Design review of a minibinder against a Nocardioides YbaB/EbfC protein

The target is a YbaB/EbfC family DNA-binding protein from Nocardioides, possibly one domain of it.

Target sequence: MDIESITRDAEARLEAVAAMQSELQELRGRAQNRSGNVRVEVNPAGALLDLHLSESARDLAADQLAVEILRTVREAQVSVAADMRRIVGGLVPEERLAALSEGRIPDSTMRSVDEELANLRALRGQGR

Starting binder sequence: SMSLKLAKLALILLPEEEKAGFERILANIEEAAGGNPTPKQQKDADLVKKIIAAYERSIASLQ

Backbone model:
């Protein structure tokens, strides 16, 4: 594989990464409770962007309404987190995602040897 | 669950590994040239330098 081909393939991958970053920033988590009288929207950071309570939400006691709101917010947060994992999972292997979530660093000794061999071929973007 | 910070970190890892690969390729080109690059070696080195800069910009924008 020549340098022009390898660099062209790398530019395409960098464009894909940029598109994924944009997709992450545009994500919204949405949820509603069973009756639909509590609806929420959160951003990728999990912050509440919108909370809608229909007229029938007034039929709940205040403590019960608070429970429904908190539950619905958690559901929206789970939803956006699942979408983020799906998007990142299209680029990053699940084993690496698991290591990152646990704060582990990949084995640099074994990776150093494999990486040196792979660097001569690593940026092909096409099989050899 | 997946946090935004973790998602951004996961997206940085691949460009960082690939940047390191291109830095190795550049070093190999420069070693082979021994201070006297051919026109092709110079063109190849220039392409690799450009892509390394593109990786640096991508990594910076993800943070």
């Amino acid at each position: 594989m020549d340098i022009e081909s390898i660099t062209r393939d790398a530019e395409a991958r960098l464009e894909a990464v940029a598109a994924m970053q944009s997709e992450l920033q545009e994500l919204r988590g949405r949820a509603q409770n069973r009756s639909g009288n509590v609806r929420v929207e959160v951003n990728p950071a999990g912050a509440l962007l919108d909370l809608h309570l229909s007229e029938s939400a007034r039929d709940l006691a205040a403590d019960q309404l608070a429970v429904e709101i908190l539950r619905t917010v958690r559901e929206a947060q789970v939803s956006v987190a699942a979408d983020m994992r799906r998007i990142v999972g299209g680029l990053v292997p699940e084993e690496r995602l698991a290591a990152l979530s646990e704060g582990r660093i990949p084995d640099s000794t074994m990776r150093s040897v494999d990486e040196e061999l792979a660097n001569l071929r690593a940026l092909r973007g096409q099989g050899r | 669950s997946m946090s935004l910070k973790l998602a951004k970190l996961a997206l940085i890892l691949l460009p960082e590994e690939e940047k390191a690969g291109f830095e190795r390729i550049l070093a190999n080109i420069e070693e082979a040239a021994g201070g006297n690059p051919t026109p092709k070696q110079q063109k190849d080195a220039d392409l690799v330098k450009k892509i390394i800069a593109a990786y640096e910009r991508s990594i910076a924008s993800l943070q």

All structures and binding outcomes here are computed predictions, not measurements.

Round 1 changes the binder's valine 48 to glycine and serine 58 to methionine, both in its second helix. Val48 rests against the target's Ile3, while Ser58 only grazes target Leu14 and Val17. Predicted affinity is about the same, so the starting design remains the incumbent, the best design so far. Gly48 makes no lasting contact, and Met58 lies across target Leu14, Val17 and Ala18. A hydrophobic gain may offset a loss, or neither may matter much.

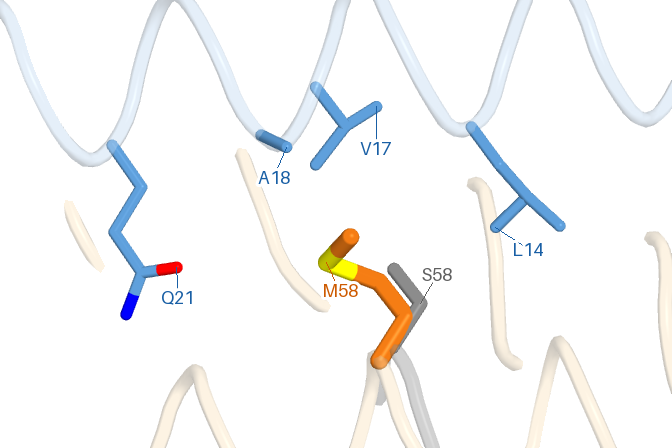
Serine 58 to methionine near target Leu14, Val17, Ala18 and Gln21, with the old side chain gray, the new one orange and target residues blue. Here and below, any dashes link polar atoms that lie close in one sampled model; the text counts only contacts that most of the models share.

Round 2 mutates leucine 47 to proline in the second helix, where the leucine touches target Ile3 and Glu4. Predicted affinity holds level, and the mutation is not kept. Pro47 still reaches Ile3, though the binder's Val48 no longer does. Proline usually strains a helix, so the tolerance suggests that this spot asks little of the binder.

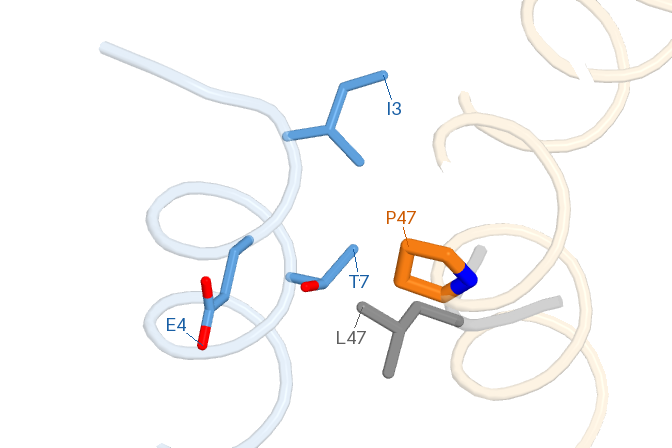
Leucine 47 to proline, beside target Ile3, Glu4 and Thr7.

Round 3 combines serine 3 to glycine, leucine 4 to alanine and glutamate 17 to glycine. Ser3, in the binder's opening loop, brushes target Met84. In the first helix, Leu4 sits against target Pro44 and Met84, and Glu17 forms a salt bridge with target Arg96. Predicted affinity decreases, and the incumbent stands. The small replacements make only glancing contacts, the salt bridge disappears, and the binder's Met2 leaves target Met84 and Arg85. Lost packing and lost charge pairing could both contribute.

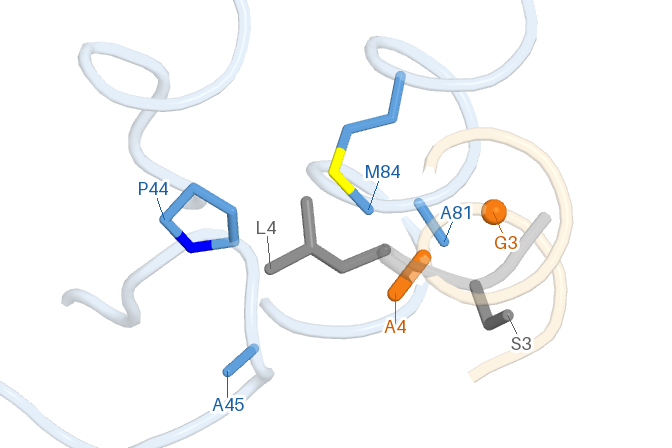
Leucine 4 to alanine and serine 3 to glycine, with target Pro44, Ala45, Ala81 and Met84.

Round 4 changes alanine 7 to glutamate, glutamate 17 to lysine and serine 61 to alanine. Ala7, in the first helix, touches target Leu24, Glu17 pairs with target Arg96, and Ser61, near the binder's far end, makes a backbone hydrogen bond to target Gln21. The result is a decrease in predicted affinity, and the set is dropped. The pose shifts, with Glu7 against target Val88 and Lys17 against target Ile105, while Ala61 retains the backbone bond. A charge among hydrophobic residues and the broken salt bridge are both plausible causes.

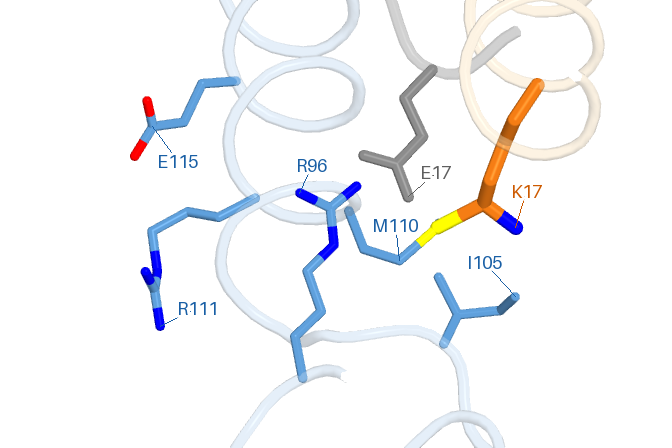
Glutamate 17 to lysine, shown with target Arg96, Ile105, Met110, Arg111 and Glu115.

Round 5 brings asparagine 28 to aspartate, leucine 47 to phenylalanine and serine 61 to tyrosine. Asn28, in the first helix, has no lasting target contact, Leu47 touches target Ile3 and Glu4, and Ser61 bonds to target Gln21. Predicted affinity decreases sharply, leaving the incumbent in place. The variant cannot be placed reliably on the target, so there are no contacts to separate the effects of the new rings and the new charge.

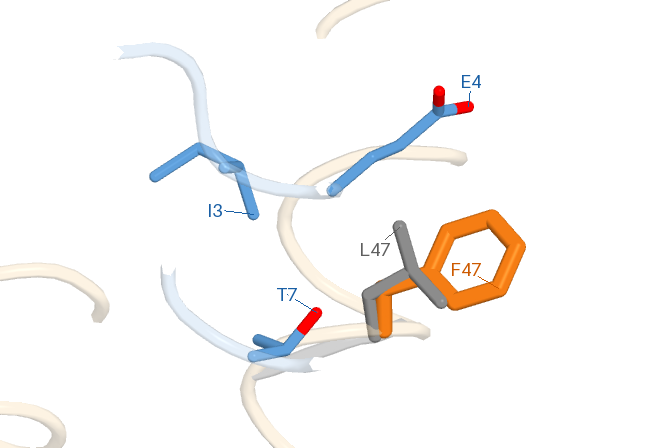
Leucine 47 to phenylalanine near target Ile3, Glu4 and Thr7, with the variant laid onto the earlier design's pose.

Round 6 swaps isoleucine 51 to leucine in the second helix, facing target Thr7, Ala10 and Glu11. There is no appreciable change in predicted affinity, and isoleucine stays. Leu51 meets the same residues, which suggests that either branching pattern fits.

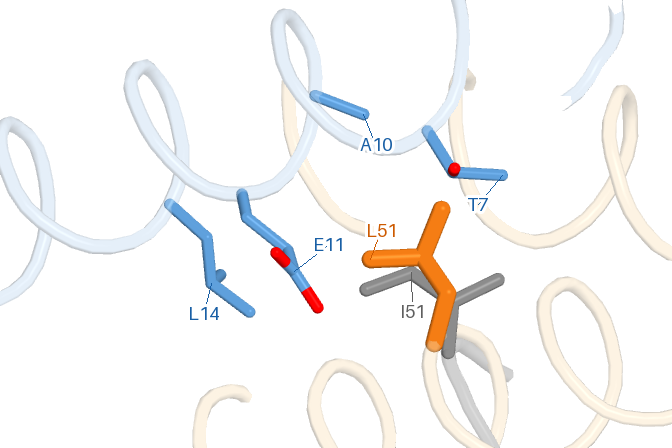
Isoleucine 51 to leucine, facing target Thr7, Ala10, Glu11 and Leu14.

Round 7 changes asparagine 28 to valine, at the first-helix position that has no steady partner on the target. Predicted affinity increases, and this variant becomes the incumbent. Val28 nestles against target Leu117 and Leu120. Nearby, the binder's Phe22 reaches target Val113 and its Glu31 forms a salt bridge with target Arg124. A nonpolar side chain probably suits these leucines better than an amide does, extending the interface to the target's C-terminal region.

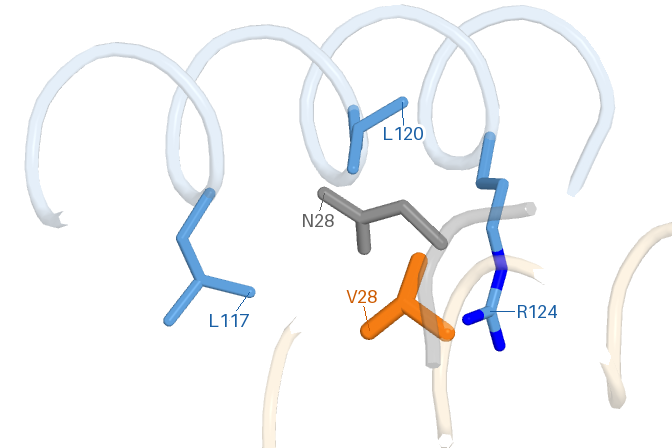
Asparagine 28 to valine, with target Leu117, Leu120 and Arg124.

Round 8 tests glutamate 17 to lysine alone. In the incumbent, Glu17 pairs with target Arg96, hydrogen-bonds to target Thr109 and touches target Met110. Predicted affinity decreases, so glutamate is retained. Lys17 trades those partners for target Ile105, and the binder's Leu14 and Glu18 lose target Leu91 and Arg13, respectively. This mutation is enough to do harm by itself, most likely because lysine cannot pair with the positive arginine.

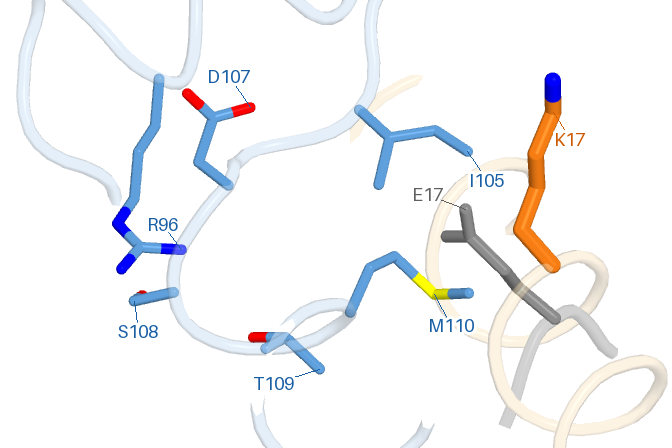
Glutamate 17 to lysine, among target Arg96, Ile105, Thr109 and Met110.

Round 9 pairs leucine 6 to isoleucine with glutamate 17 to arginine. Leu6, early in the first helix, lies on target Leu100 and Ser101, and Glu17 engages target Arg96, Thr109 and Met110. Predicted affinity again decreases, and neither mutation is kept. Ile6 holds only Ser101, while Arg17 turns to target Ile105. The resemblance to lysine points toward the lost salt bridge, although Ile6 may share the cost.

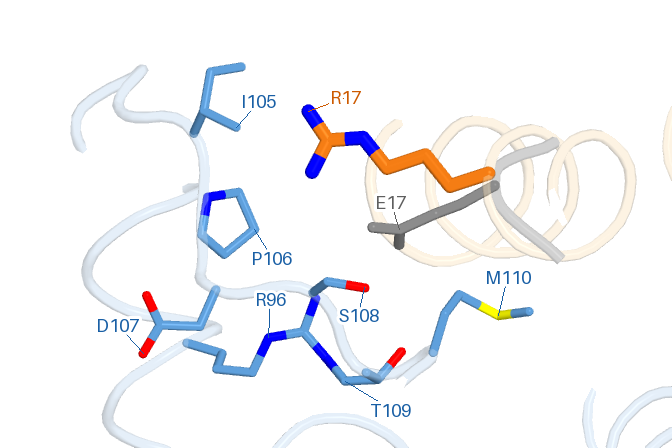
Glutamate 17 to arginine, among target Arg96, Ile105, Thr109 and Met110.

Round 10 changes leucine 4 to alanine, leucine 47 to lysine and tyrosine 55 to leucine. Leu4 covers target Pro44, Ala45 and Met84, Leu47 touches target Ile3 and Glu4, and Tyr55, in the second helix, lies on target Ala10 and Leu14. A large decrease in predicted affinity rules the set out. No trustworthy binding arrangement emerges. Disturbing hydrophobic contacts on both helices at once may be too much, but no single mutation can be blamed.

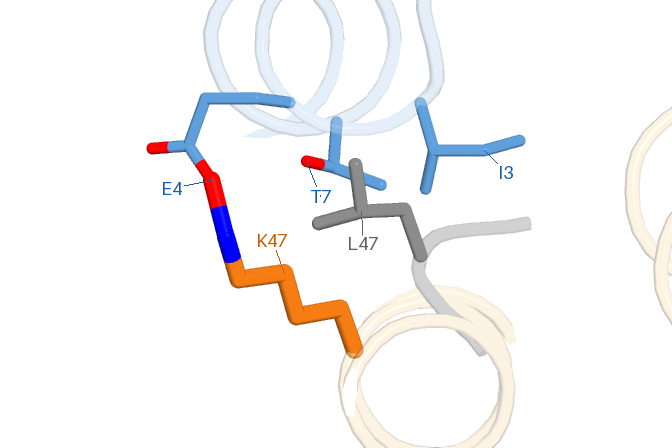
Leucine 47 to lysine, beside target Ile3, Glu4 and Thr7.

Round 11 mutates phenylalanine 22 to tyrosine and alanine 54 to leucine. Phe22, in the first helix, sits among target Ile6, Thr7, Ala10 and Val113, while Ala54, in the second, skims target Leu14. Predicted affinity decreases steeply, and the incumbent is unchanged. The model finds no dependable pose. Both mutations add bulk and tyrosine adds a polar hydroxyl, so crowding or poor burial is possible but unconfirmed.

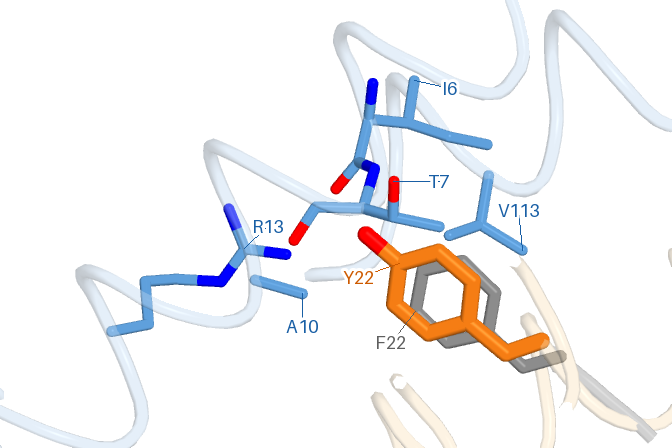
Phenylalanine 22 to tyrosine near target Ile6, Thr7, Ala10 and Val113, with the variant laid onto the earlier design's pose.

Round 12 combines methionine 2 to phenylalanine, leucine 6 to aspartate and tyrosine 55 to histidine. Met2, in the opening loop, has no steady contact in the incumbent. Leu6 lies on target Leu100 and Ser101, and Tyr55 on target Ala10 and Leu14. Predicted affinity increases greatly, and all three mutations enter the new incumbent. Phe2 settles among target Met84, Arg85, Val88 and Leu97, Asp6 only brushes the old leucine's partners, and His55 keeps Leu14. The binder's Ala7 and Leu11 also gain target Met84 and Val88, respectively. An aromatic ring filling a largely hydrophobic pocket is an appealing explanation, but no variant isolates it.

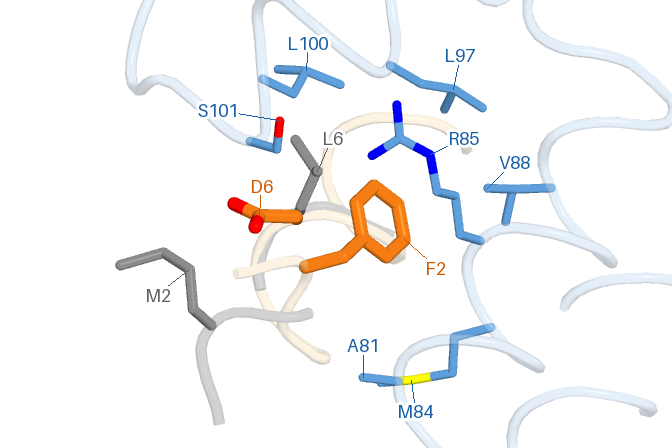
Methionine 2 to phenylalanine and leucine 6 to aspartate near target Met84, Arg85, Val88, Leu97, Leu100 and Ser101, with the old binder laid onto the new pose.

Round 13 changes leucine 4 to methionine, where the leucine spans target Pro44, Ala45 and Met84. Predicted affinity decreases, and leucine stays. Met4 touches only Met84, and the binder's Ala7 loses that residue. Leucine's branched shape seems to fill this site in a way that neither a slender methionine nor the earlier alanine does.

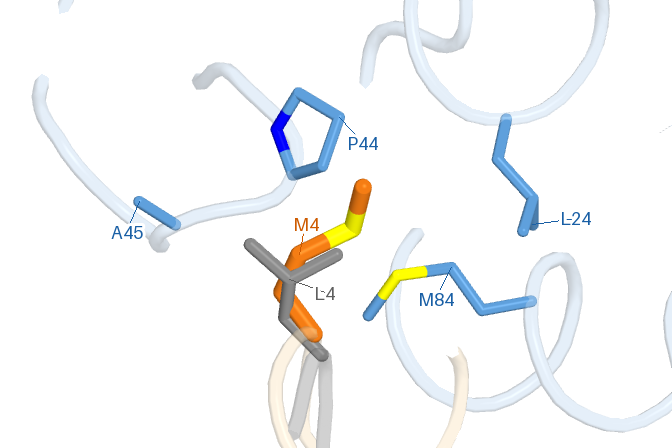
Leucine 4 to methionine, with target Leu24, Pro44, Ala45 and Met84.

Round 14 makes three first-helix mutations: alanine 7 to isoleucine, glutamate 17 to aspartate and arginine 24 to tryptophan. Ala7 touches target Leu24 and Met84, Glu17 bridges to target Arg96 and touches target Ser108 and Met110, and Arg24 lies against target Leu117. The decrease in predicted affinity is large, and the set is discarded. The binder's placement is too uncertain to read contacts from. Isoleucine or tryptophan might crowd the interface, or aspartate might fall short of Arg96.

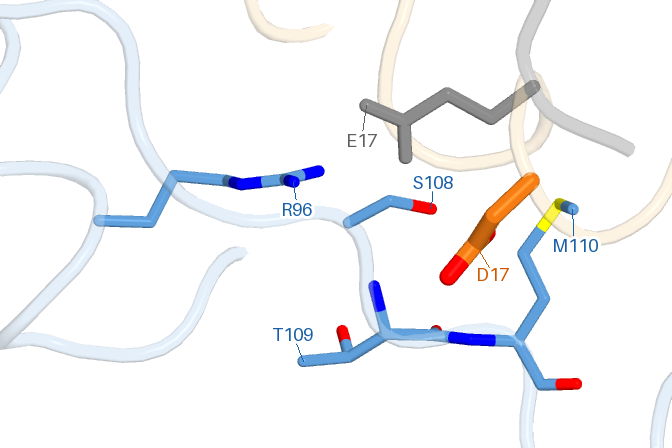
Glutamate 17 to aspartate near target Arg96, Ser108, Thr109 and Met110, with the variant laid onto the earlier design's pose.

Round 15 changes proline 15 to leucine and phenylalanine 22 to leucine, both in the first helix. Pro15 grazes target Leu14, and Phe22 contacts target Ile6, Thr7, Ala10 and Val113. Predicted affinity increases, making this the incumbent. Leu15 presses against target Val17, as the binder's Leu11 now does, and the binder's Glu18 gains target Ala10 and Arg13. Leu22 only skims Ile6 and Ala10. Removing proline may steady the helix and the smaller residue 22 may let it settle, but the two effects cannot be separated.

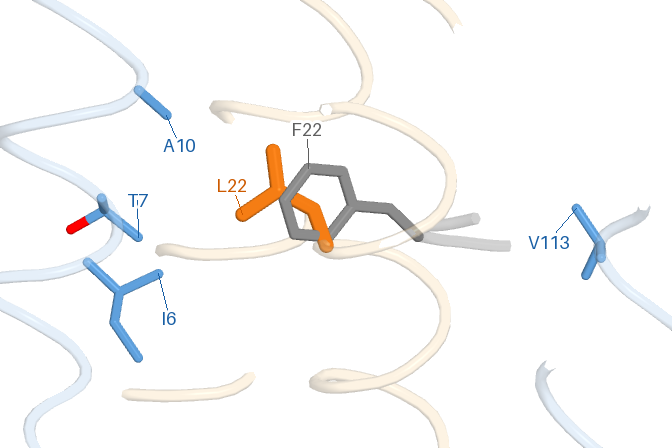
Phenylalanine 22 to leucine, beside target Ile6, Thr7, Ala10 and Val113.

Round 16 mutates leucine 13 to isoleucine and isoleucine 29 to methionine, first-helix residues that touch target Pro106 and Ile3, respectively. Predicted affinity is essentially unchanged, and the incumbent stays. Ile13 moves to target Arg96, while Met29 keeps Ile3. These conservative swaps appear to offer comparable packing.

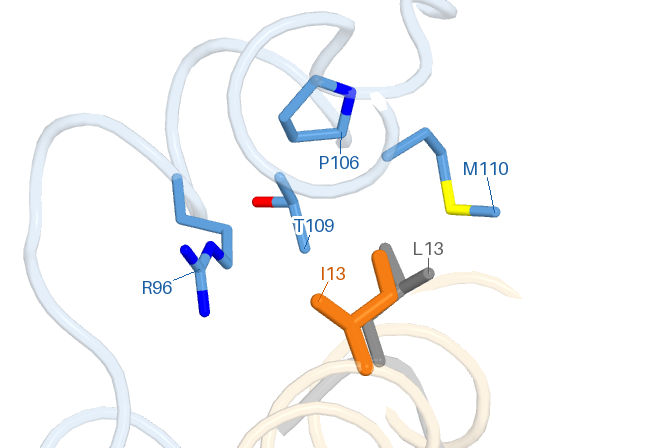
Leucine 13 to isoleucine, with target Arg96, Pro106, Thr109 and Met110.

The best design overall comes from round 15 and carries Phe2, Asp6, Leu15, Leu22, Val28 and His55. Its predicted affinity is far above that of the start, and its interface is modelled with confidence.

Final binder sequence: SFSLKDAKLALILLLEEEKAGLERILAVIEEAAGGNPTPKQQKDADLVKKIIAAHERSIASLQ

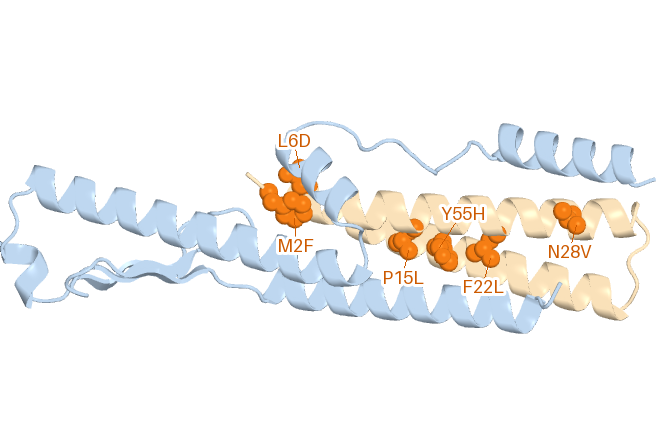
The final complex, with the target pale blue, the binder pale orange and side chains that differ from the start as orange spheres.

The predictions favor a binder whose first helix offers a long hydrophobic face with a well-placed acid. The clearest preferences, each supported by a single mutation, are a branched leucine at binder position 4 against target Pro44, Ala45 and Met84, glutamate at 17 for target Arg96, and a nonpolar valine at 28 near target Leu120. They also favor an aromatic ring at 2, beside target Met84, Val88 and Leu97, and leucines at 15 and 22, though these gains come only in combination, as do Asp6 and His55. In the final model, the binder's Leu11 and Leu14 cover target Val17, Met20, Val88 and Leu91, and its Glu18 pairs with target Arg13. The second helix follows the target's N-terminal helix through Leu47, Ile51, His55 and Ser61.

The predictions leave room for similar hydrophobic residues at binder positions 13, 29 and 51, and even proline at 47. They disfavor a positive charge at 17 and methionine at 4. With less certainty, since the evidence comes from combined mutations, they also argue against removing the side chain at 17, shrinking residue 4, enlarging Ala7, and adding bulk at 22 and 54 together.